# Two helices against a TraR/DksA family regulator: a residue-by-residue walk-through

The target is a TraR/DksA family transcriptional regulator from Pseudomonadota.

Target sequence: MSEFEEVKLVLYEMLEELDERLAKITEDVRHTDEPVEKDFSEQATQNENNEVQDYLGNSARTEIAMIKQAISRIDSGEYGVCQVCGEPINIERLKVIPYSNMCVKCASVASH

Starting binder sequence: SRRLRFLRDILEFIFLMYERQYIILKKYGEYLENSDDPEEREYIREEIDETEQELKDIEELIEEVEAKAAS

Every structure and every outcome below is a prediction, computed from modelled complexes of target and binder; nothing here has been measured.

## Tyr43, the Glu48 edge and the Phe13 pocket

Step 1 is Asn34Asp/Tyr43Arg. Binder Asn34, late in helix 1, only grazes target Glu92. Tyr43, in helix 2, lies against target Val104, Lys105 and Ser108. Set against the incumbent, meaning the best design so far, the double change is predicted to be far worse, so the starting design stays. Neither new side chain keeps a steady contact with the target. A likely reason is charge: Arg43 brings a positive group towards positive Lys105, where a neutral ring sat before.

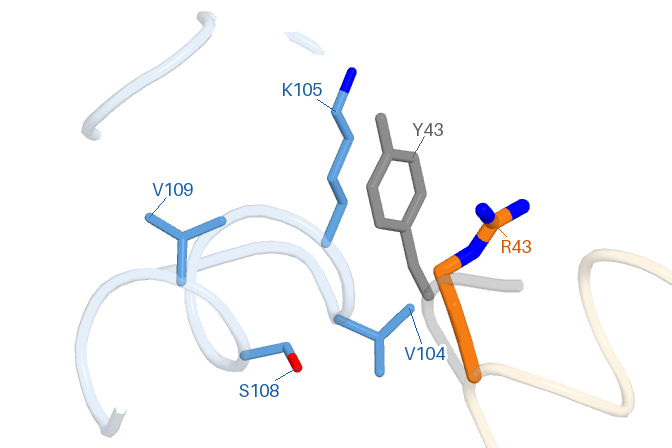
Tyr43Arg in close-up, with the old side chain in gray, the new one in orange and target residues Val104, Lys105, Ser108 and Val109 in blue. Throughout, dashed lines are the polar contacts of just the one model drawn; only those that persist from model to model count as bonds in the text.

Step 2 is Leu16His/Lys68Arg. Leu16, in helix 1, rests on target Glu17, while Lys68, near the end of helix 2, has only marginal contact with target Val52. Under Leu16His/Lys68Arg, binding to the target is predicted to be better, and this design becomes the incumbent. His16 touches both Glu17 and Arg21. Arg68 forms a salt bridge with target Glu48 and hydrogen-bonds to its backbone. Opposite charges meeting at Glu48 probably help, though the pair is not separated.

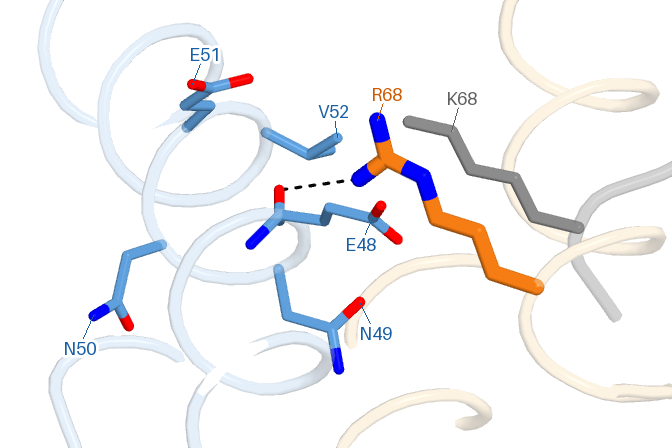
Lys68Arg in close-up, with target residues Glu48, Asn49, Asn50, Glu51 and Val52.

Step 3 is Phe13Asn/Tyr43Met. Phe13, in the middle of helix 1, sits among target Arg21, Ile25, Leu56 and Ala60; Tyr43 has the same three neighbours as before. In the presence of Phe13Asn/Tyr43Met, predicted binding appears greatly diminished, and the incumbent stands. Met43 still reaches Val104, Lys105 and Ser108, but Asn13 keeps only Ile25, and nearby binder Ile10 loses Ile25 and Leu56. The likelier culprit is Asn13, a small polar side chain in a largely greasy pocket.

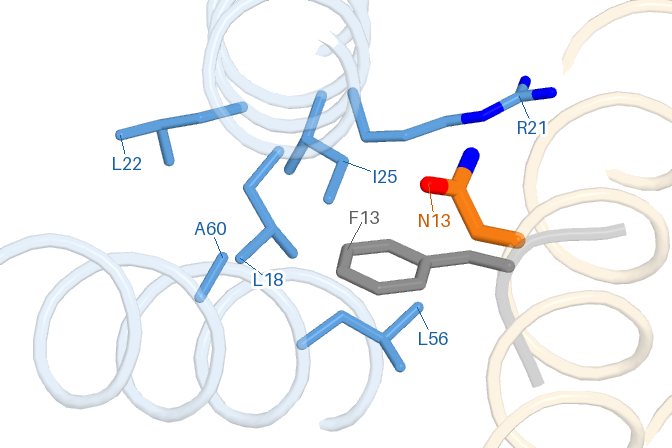
Phe13Asn in close-up, with target residues Leu18, Arg21, Leu22, Ile25, Leu56 and Ala60.

## Along helix 1 and its helix 2 neighbours

Step 4 is Glu12Lys/Glu50Met. Glu12, in helix 1, lies at the margin of target Arg21 and Lys24. Glu50, in helix 2, hydrogen-bonds to target Ser111. Following Glu12Lys/Glu50Met, binding is predicted to be reduced, and the incumbent is kept. Lys12 only skirts Arg21, and Met50 touches Ser111 without the hydrogen bond. A plausible reason is that Lys12 places a positive charge beside two positive target residues.

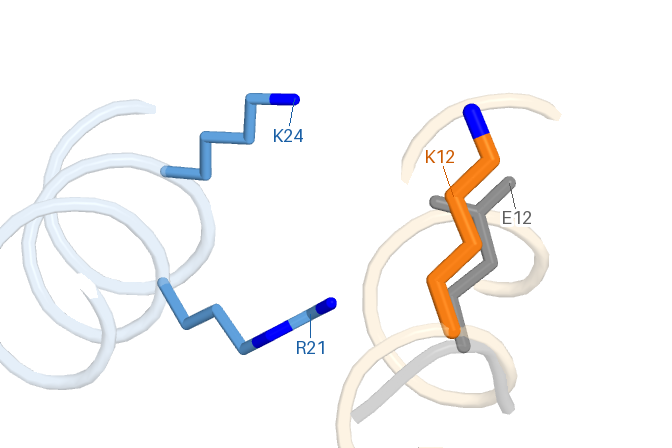
Glu12Lys in close-up, with target residues Arg21 and Lys24.

Step 5 is Ile14Pro/Ile24Met, both in helix 1. Ile14 leans on target Leu56, and Ile24 on target Val96. Compared with the incumbent, the pair is predicted to be far worse and is dropped. The changed residues keep their contacts, and Met24 even adds Ile97. The losses fall elsewhere: Ile10 leaves Ile25, Met17 leaves Leu56, and Tyr28 loses its hydrogen bond to Arg93. Proline fits poorly inside a helix, so Pro14 may disturb the helix that carries all these residues.

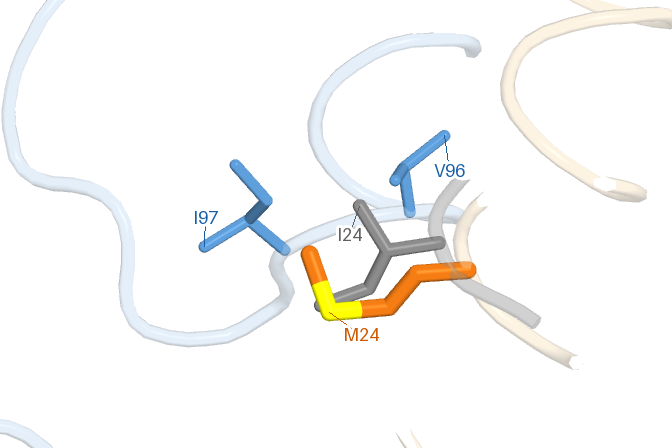
Ile24Met in close-up, with target residues Val96 and Ile97.

Step 6 is Lys27Arg/Glu40Leu. Lys27, in helix 1, lies along target Val96; Glu40, at the start of helix 2, hydrogen-bonds to target Asn90. Under Lys27Arg/Glu40Leu, binding is predicted to be far worse, and the incumbent remains. Arg27 stays on Val96 and gains a hydrogen bond to the backbone of Lys95, while Leu40 has no steady contact. Further along helix 2, Glu46 and Glu47 lose their hydrogen bonds to Ser108. The loss probably owes something to Leu40, whose side chain cannot hydrogen-bond to Asn90.

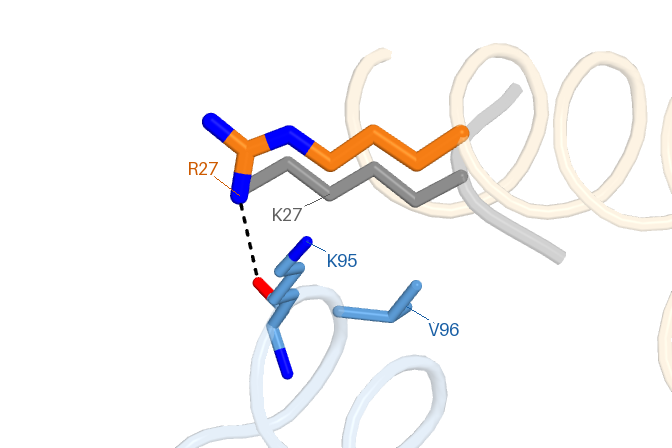
Lys27Arg in close-up, with target residues Lys95 and Val96.

Step 7 is Arg2Pro/Tyr31Gln. Arg2, at the start of helix 1, forms a salt bridge with target Glu34. Tyr31, near the helix's other end, is surrounded by target Asn90, Glu92, Arg93, Val96 and Val104. In the presence of Arg2Pro/Tyr31Gln, predicted binding appears much weaker, and the incumbent holds. Pro2 touches nothing steadily. Gln31 hydrogen-bonds to Glu92 but gives up the other four residues. Losing the broad aromatic ring is a reasonable explanation, although the lost salt bridge may contribute.

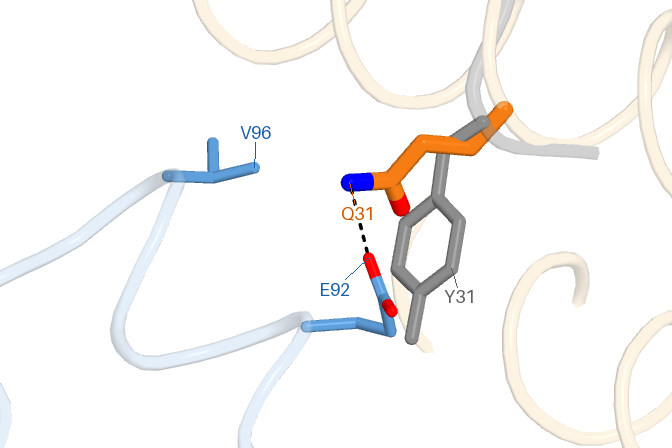
Tyr31Gln in close-up, the old binder laid onto the new pose, with target residues Glu92 and Val96.

Step 8 is Arg20Glu/Asp57Lys. Arg20, in helix 1, has slight contact with target Met14, and Asp57, in helix 2, has no steady target contact. Following Arg20Glu/Asp57Lys, binding is predicted to be enhanced, and this design becomes the incumbent. Glu20 now sits near target Glu63, a like charge that should not help in itself, and Lys57 touches nothing. Elsewhere Phe6 gains Val29, Phe13 trades Ala60 for Leu22, and Glu54 hydrogen-bonds to Tyr55. These contacts do not clearly explain the gain.

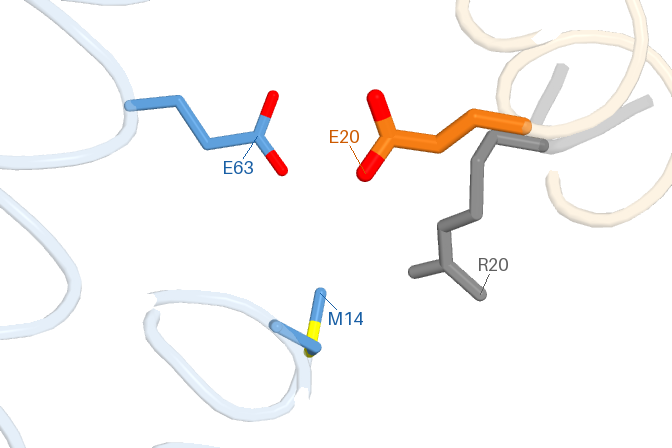
Arg20Glu in close-up, with target residues Met14 and Glu63.

## The Ser108 side and the Phe6 contacts

Step 9 is Tyr43Ala/Glu46Asp, both in helix 2. Tyr43 still covers Val104, Lys105 and Ser108, and Glu46 hydrogen-bonds to Ser108. Measured against the incumbent, the pair is predicted to be about equivalent, so the incumbent is not replaced. Ala43 keeps Val104 and Lys105, and Asp46 keeps its hydrogen bond while also touching His112. Binder Asp37 and Glu39 now form salt bridges with Lys105, which may compensate for the missing ring.

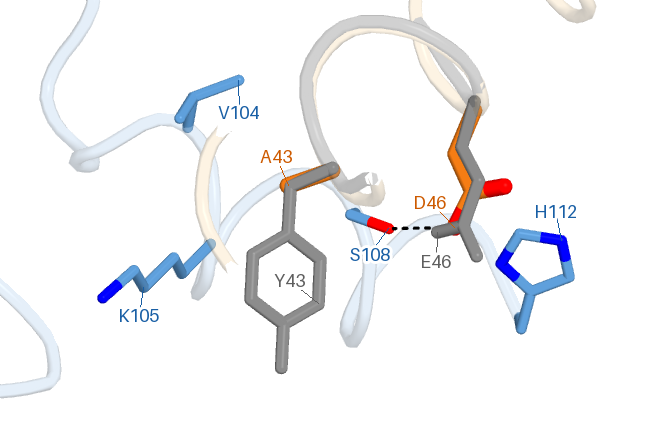
Tyr43Ala and Glu46Asp in close-up, with target residues Val104, Lys105, Ser108 and His112.

Step 10 is Phe6Tyr/Glu12Asp, both in helix 1. Phe6 nestles among target Asp28, Val29, Asn49 and Gln53. Glu12 hydrogen-bonds to Arg21 through its own backbone. Under Phe6Tyr/Glu12Asp, binding is predicted to be essentially unaffected, and the incumbent stays. Tyr6 keeps the same neighbours and hydrogen-bonds to Gln53; Asp12 forms a salt bridge with Arg21. Both changes preserve the character of the side chain, aromatic in one case and negative in the other, which probably explains the small effect.

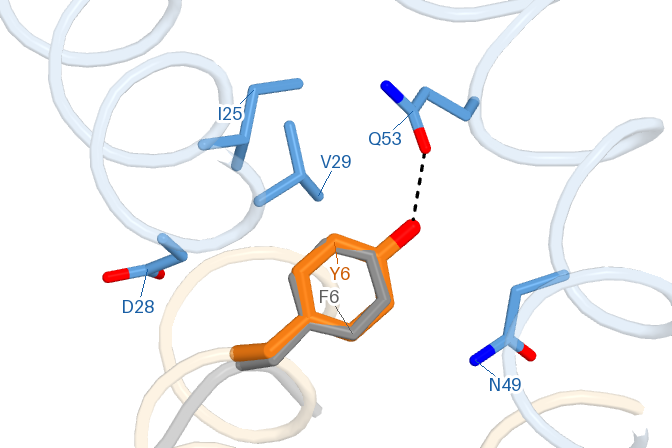
Phe6Tyr in close-up, with target residues Ile25, Asp28, Val29, Asn49 and Gln53.

Step 11 is Phe6Tyr/Glu39Gly. Phe6 has the surroundings just described, and Glu39, near the start of helix 2, has no steady target contact. In the presence of Phe6Tyr/Glu39Gly, predicted binding appears about the same, and the incumbent is unchanged. Tyr6 again hydrogen-bonds to Gln53 while keeping its other neighbours, and Gly39 touches nothing. The aromatic ring survives the change, so a near-neutral result is unsurprising.

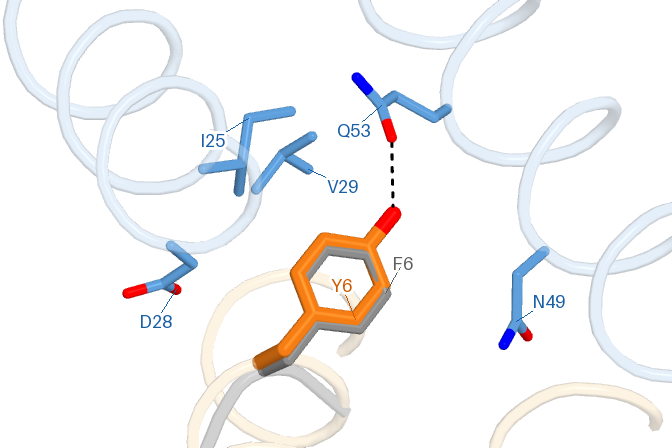
Phe6Tyr, here paired with Glu39Gly, in close-up with target residues Ile25, Asp28, Val29, Asn49 and Gln53.

## Glu48, Val96 and the pocket around Phe13

Step 12 is Glu12Tyr/Arg68Glu. Glu12 holds Arg21 through its backbone, and Arg68 has its salt bridge with Glu48. Following Glu12Tyr/Arg68Glu, binding is predicted to be reduced, and the incumbent is retained. Tyr12 lies against Arg21, but Glu68 now faces Glu48. Swapping an attraction for a repulsion there is the simplest explanation, with Tyr12's share unknown.

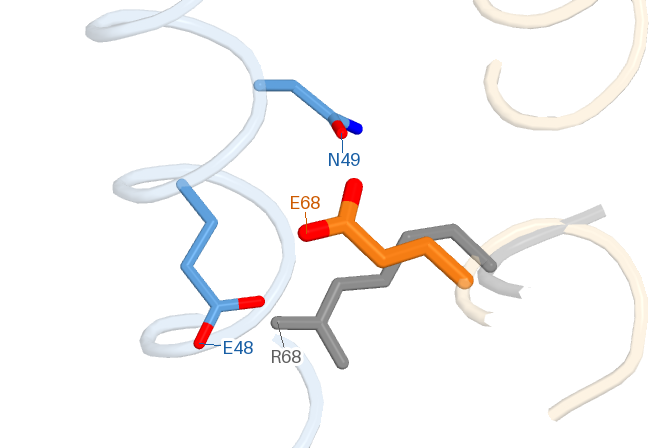
Arg68Glu in close-up, with target residues Glu48 and Asn49.

Step 13 is Ile24Leu/Glu50Tyr. Ile24, in helix 1, rests on Val96; Glu50, in helix 2, has slight contact with Ser111 and His112. Relative to the incumbent, the pair is predicted to be far worse and is not carried forward. Leu24 only brushes Val96, Tyr50 finds no steady contact, and Lys27 loses its hydrogen bond to the backbone of Lys95. Leucine is as greasy as isoleucine but shaped differently, so poorer fit at Val96 may be part of the cause.

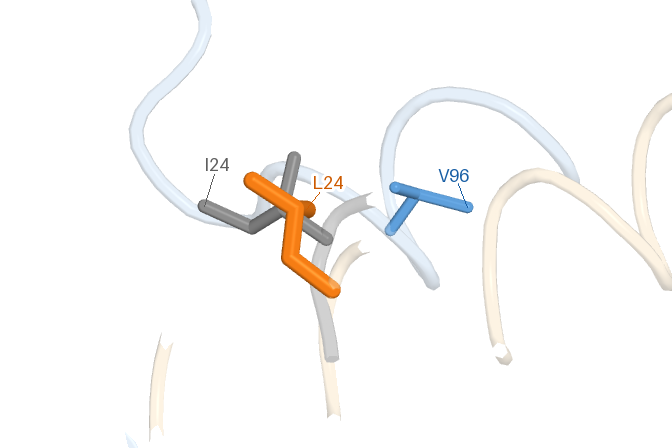
Ile24Leu in close-up, with target residue Val96.

Step 14 is Lys57Glu/Arg68Tyr, both in helix 2. Lys57 has no steady target contact; Arg68 pairs with Glu48. Under Lys57Glu/Arg68Tyr, binding is predicted to be worse, and the incumbent remains. Glu57 still touches nothing, and Tyr68 merely skims Asn49. The neutral tyrosine cannot replace the salt bridge, which probably matters here, though Lys57Glu may also contribute.

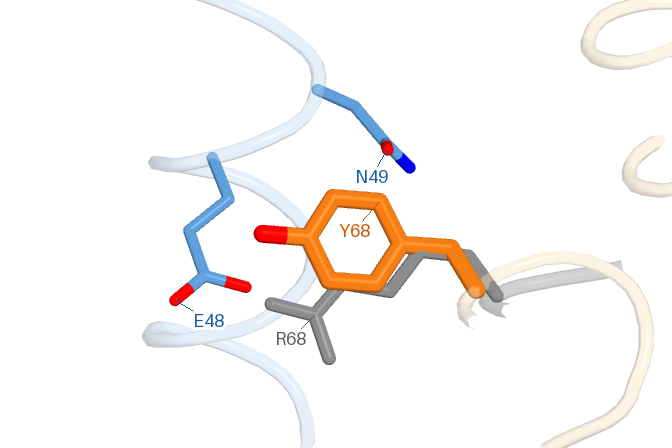
Arg68Tyr in close-up, with target residues Glu48 and Asn49.

Step 15 is Phe13Asp/Arg68Glu. Phe13 is lodged among Arg21, Leu22, Ile25 and Leu56, and Arg68 is bound to Glu48. In the presence of Phe13Asp/Arg68Glu, predicted binding appears severely diminished, and the incumbent stands. Asp13 turns to a salt bridge with Lys24, Glu68 faces Glu48, and Ile10 loses Ile25 and Leu56. A charged side chain is a poor substitute for a ring in a greasy pocket, and the new salt bridge apparently does not make up for it.

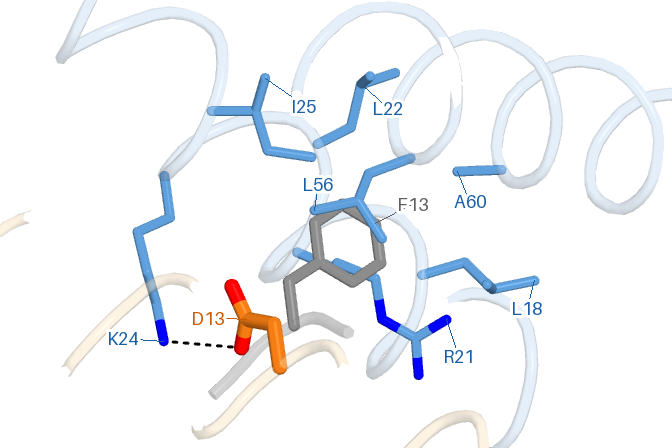
Phe13Asp in close-up, with target residues Leu18, Arg21, Leu22, Lys24, Ile25, Leu56 and Ala60.

Step 16 is Phe13Leu/Tyr31Gln, both in helix 1. Phe13 has the same four neighbours, and Tyr31 still spans Asn90, Glu92, Arg93, Val96 and Val104. Following Phe13Leu/Tyr31Gln, binding is predicted to be reduced, and the incumbent is kept. The whole pose shifts. Leu13 stays well surrounded, by Arg21, Ile25, Leu56 and Ala60, but Gln31 has only faint contact with Glu92 and Val96. The missing ring at position 31 is the more visible loss.

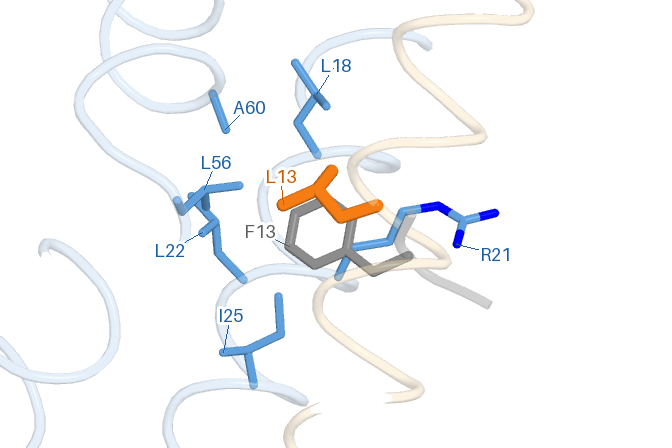
Phe13Leu in close-up, with target residues Leu18, Arg21, Leu22, Ile25, Leu56 and Ala60.

## Around Gln53, Asn90 and Glu48

Step 17 is Ile10Gln/Glu54Lys. Ile10, in helix 1, sits on Ile25 and Leu56; Glu54, in helix 2, hydrogen-bonds to Tyr55. Judged against the incumbent, the pair is predicted to be about equivalent, and the incumbent stays. Gln10 keeps Leu56 and hydrogen-bonds to Gln53, while Lys54 has no steady contact. Phe13 picks up Leu18 and Ala60 but leaves Leu22. The new bond to polar Gln53 may offset what is lost.

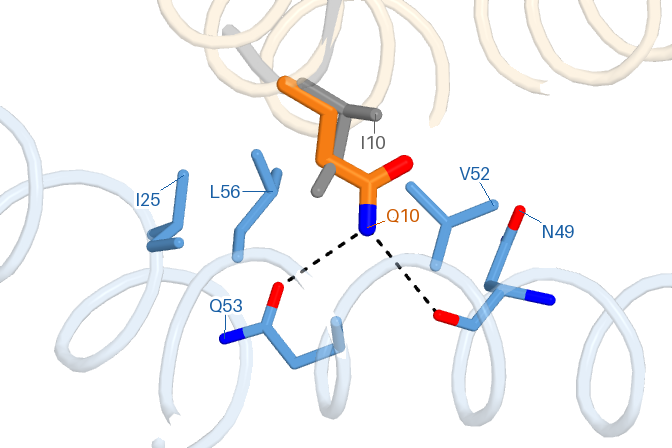
Ile10Gln in close-up, with target residues Ile25, Asn49, Val52, Gln53 and Leu56.

Step 18 is Glu40Ser/Glu46Asn, both in helix 2. Glu40 hydrogen-bonds to Asn90, and Glu46 to Ser108. Under Glu40Ser/Glu46Asn, binding is predicted to be far worse, and the incumbent is unchanged. Neither new residue makes a steady contact, and in helix 1 Tyr28 loses its hydrogen bond to Arg93 while Tyr31 leaves Val104. Serine is much shorter than glutamate, so it may simply fail to reach Asn90.

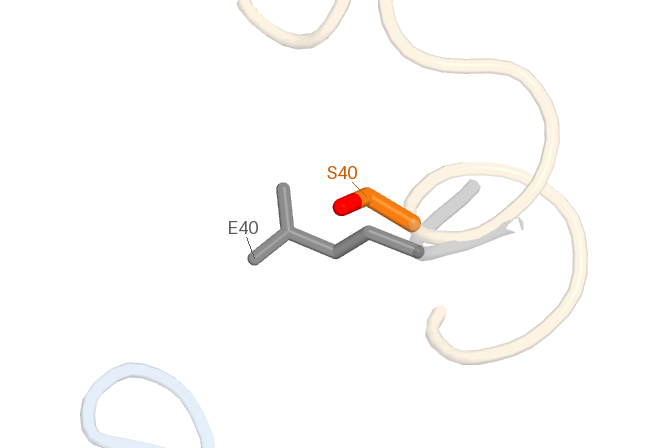
Glu40Ser in close-up, the old binder laid onto the new pose, with no target residue close enough to be drawn.

Step 19 is Glu12Leu/Arg68Asn. Glu12 has its backbone hydrogen bond to Arg21, and Arg68 its salt bridge to Glu48. In the presence of Glu12Leu/Arg68Asn, predicted binding appears diminished, and the incumbent stands. Leu12 has no steady contact, and Asn68 only grazes Thr45, Glu48 and Asn49. Both replacements are neutral, so the loss of charge pairing with Glu48 is a likely contributor.

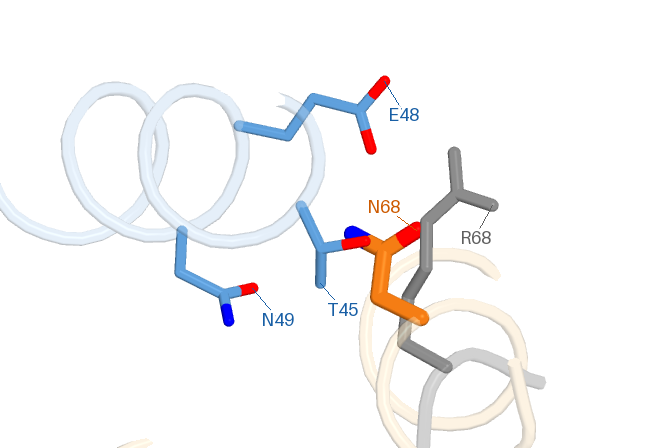
Arg68Asn in close-up, with target residues Thr45, Glu48 and Asn49.

## The final design

The overall best is the design from step 8. It differs from the start by Leu16His, Arg20Glu, Asp57Lys and Lys68Arg, and is predicted to bind far better than the start.

Final binder sequence: SRRLRFLRDILEFIFHMYEEQYIILKKYGEYLENSDDPEEREYIREEIDETEQELKKIEELIEEVEARAAS

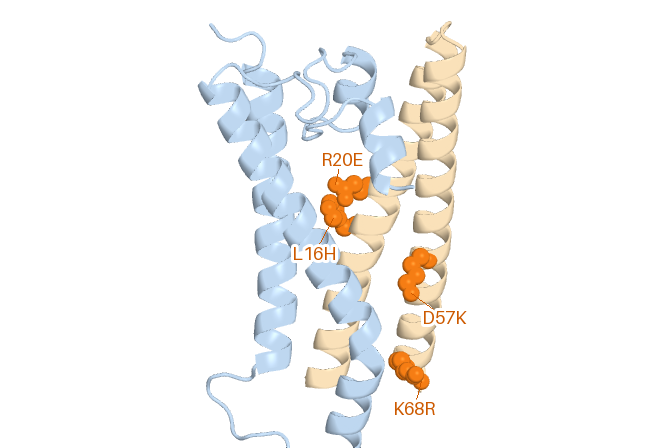
The whole final complex, with the target in pale blue, the binder in pale orange and the side chains that differ from the start as orange spheres.

## What this target wants from a binder

The predictions favor a greasy, partly aromatic face on helix 1. Position 13 looks best as Phe, set among Arg21, Leu22, Ile25 and Leu56: Asn, Asp and Leu all appear in weakened pairs. Position 31 favors Tyr, since Gln appears in two weakened pairs. Position 6 accepts Phe or Tyr. Ile24 is best left alone on Val96, as both Met and Leu appear in pairs that fare far worse. Position 10 is more forgiving, with Gln tolerated alongside Glu54Lys.

At the edges, charge matters. Position 68 favors Arg, opposite Glu48; Glu, Tyr and Asn there all accompany losses. Position 12, near Arg21, suits Glu or Asp better than Lys, Tyr or Leu. On helix 2, Glu40 is worth keeping for Asn90, and position 46 seems to need an acid, Glu or Asp, near Ser108. Position 43 tolerates Ala alongside Glu46Asp, but Arg beside Lys105 looks unwise, and Met's part in its failed pair is unclear.

The patterns to avoid are polar or charged groups in the Phe13 pocket, like charges facing Glu48 or Arg21, and proline within helix 1. Because every step changes two residues at once, these remain leanings rather than isolated effects. The benefit of Arg20Glu/Asp57Lys, in particular, belongs to the pair and is not explained by its contacts.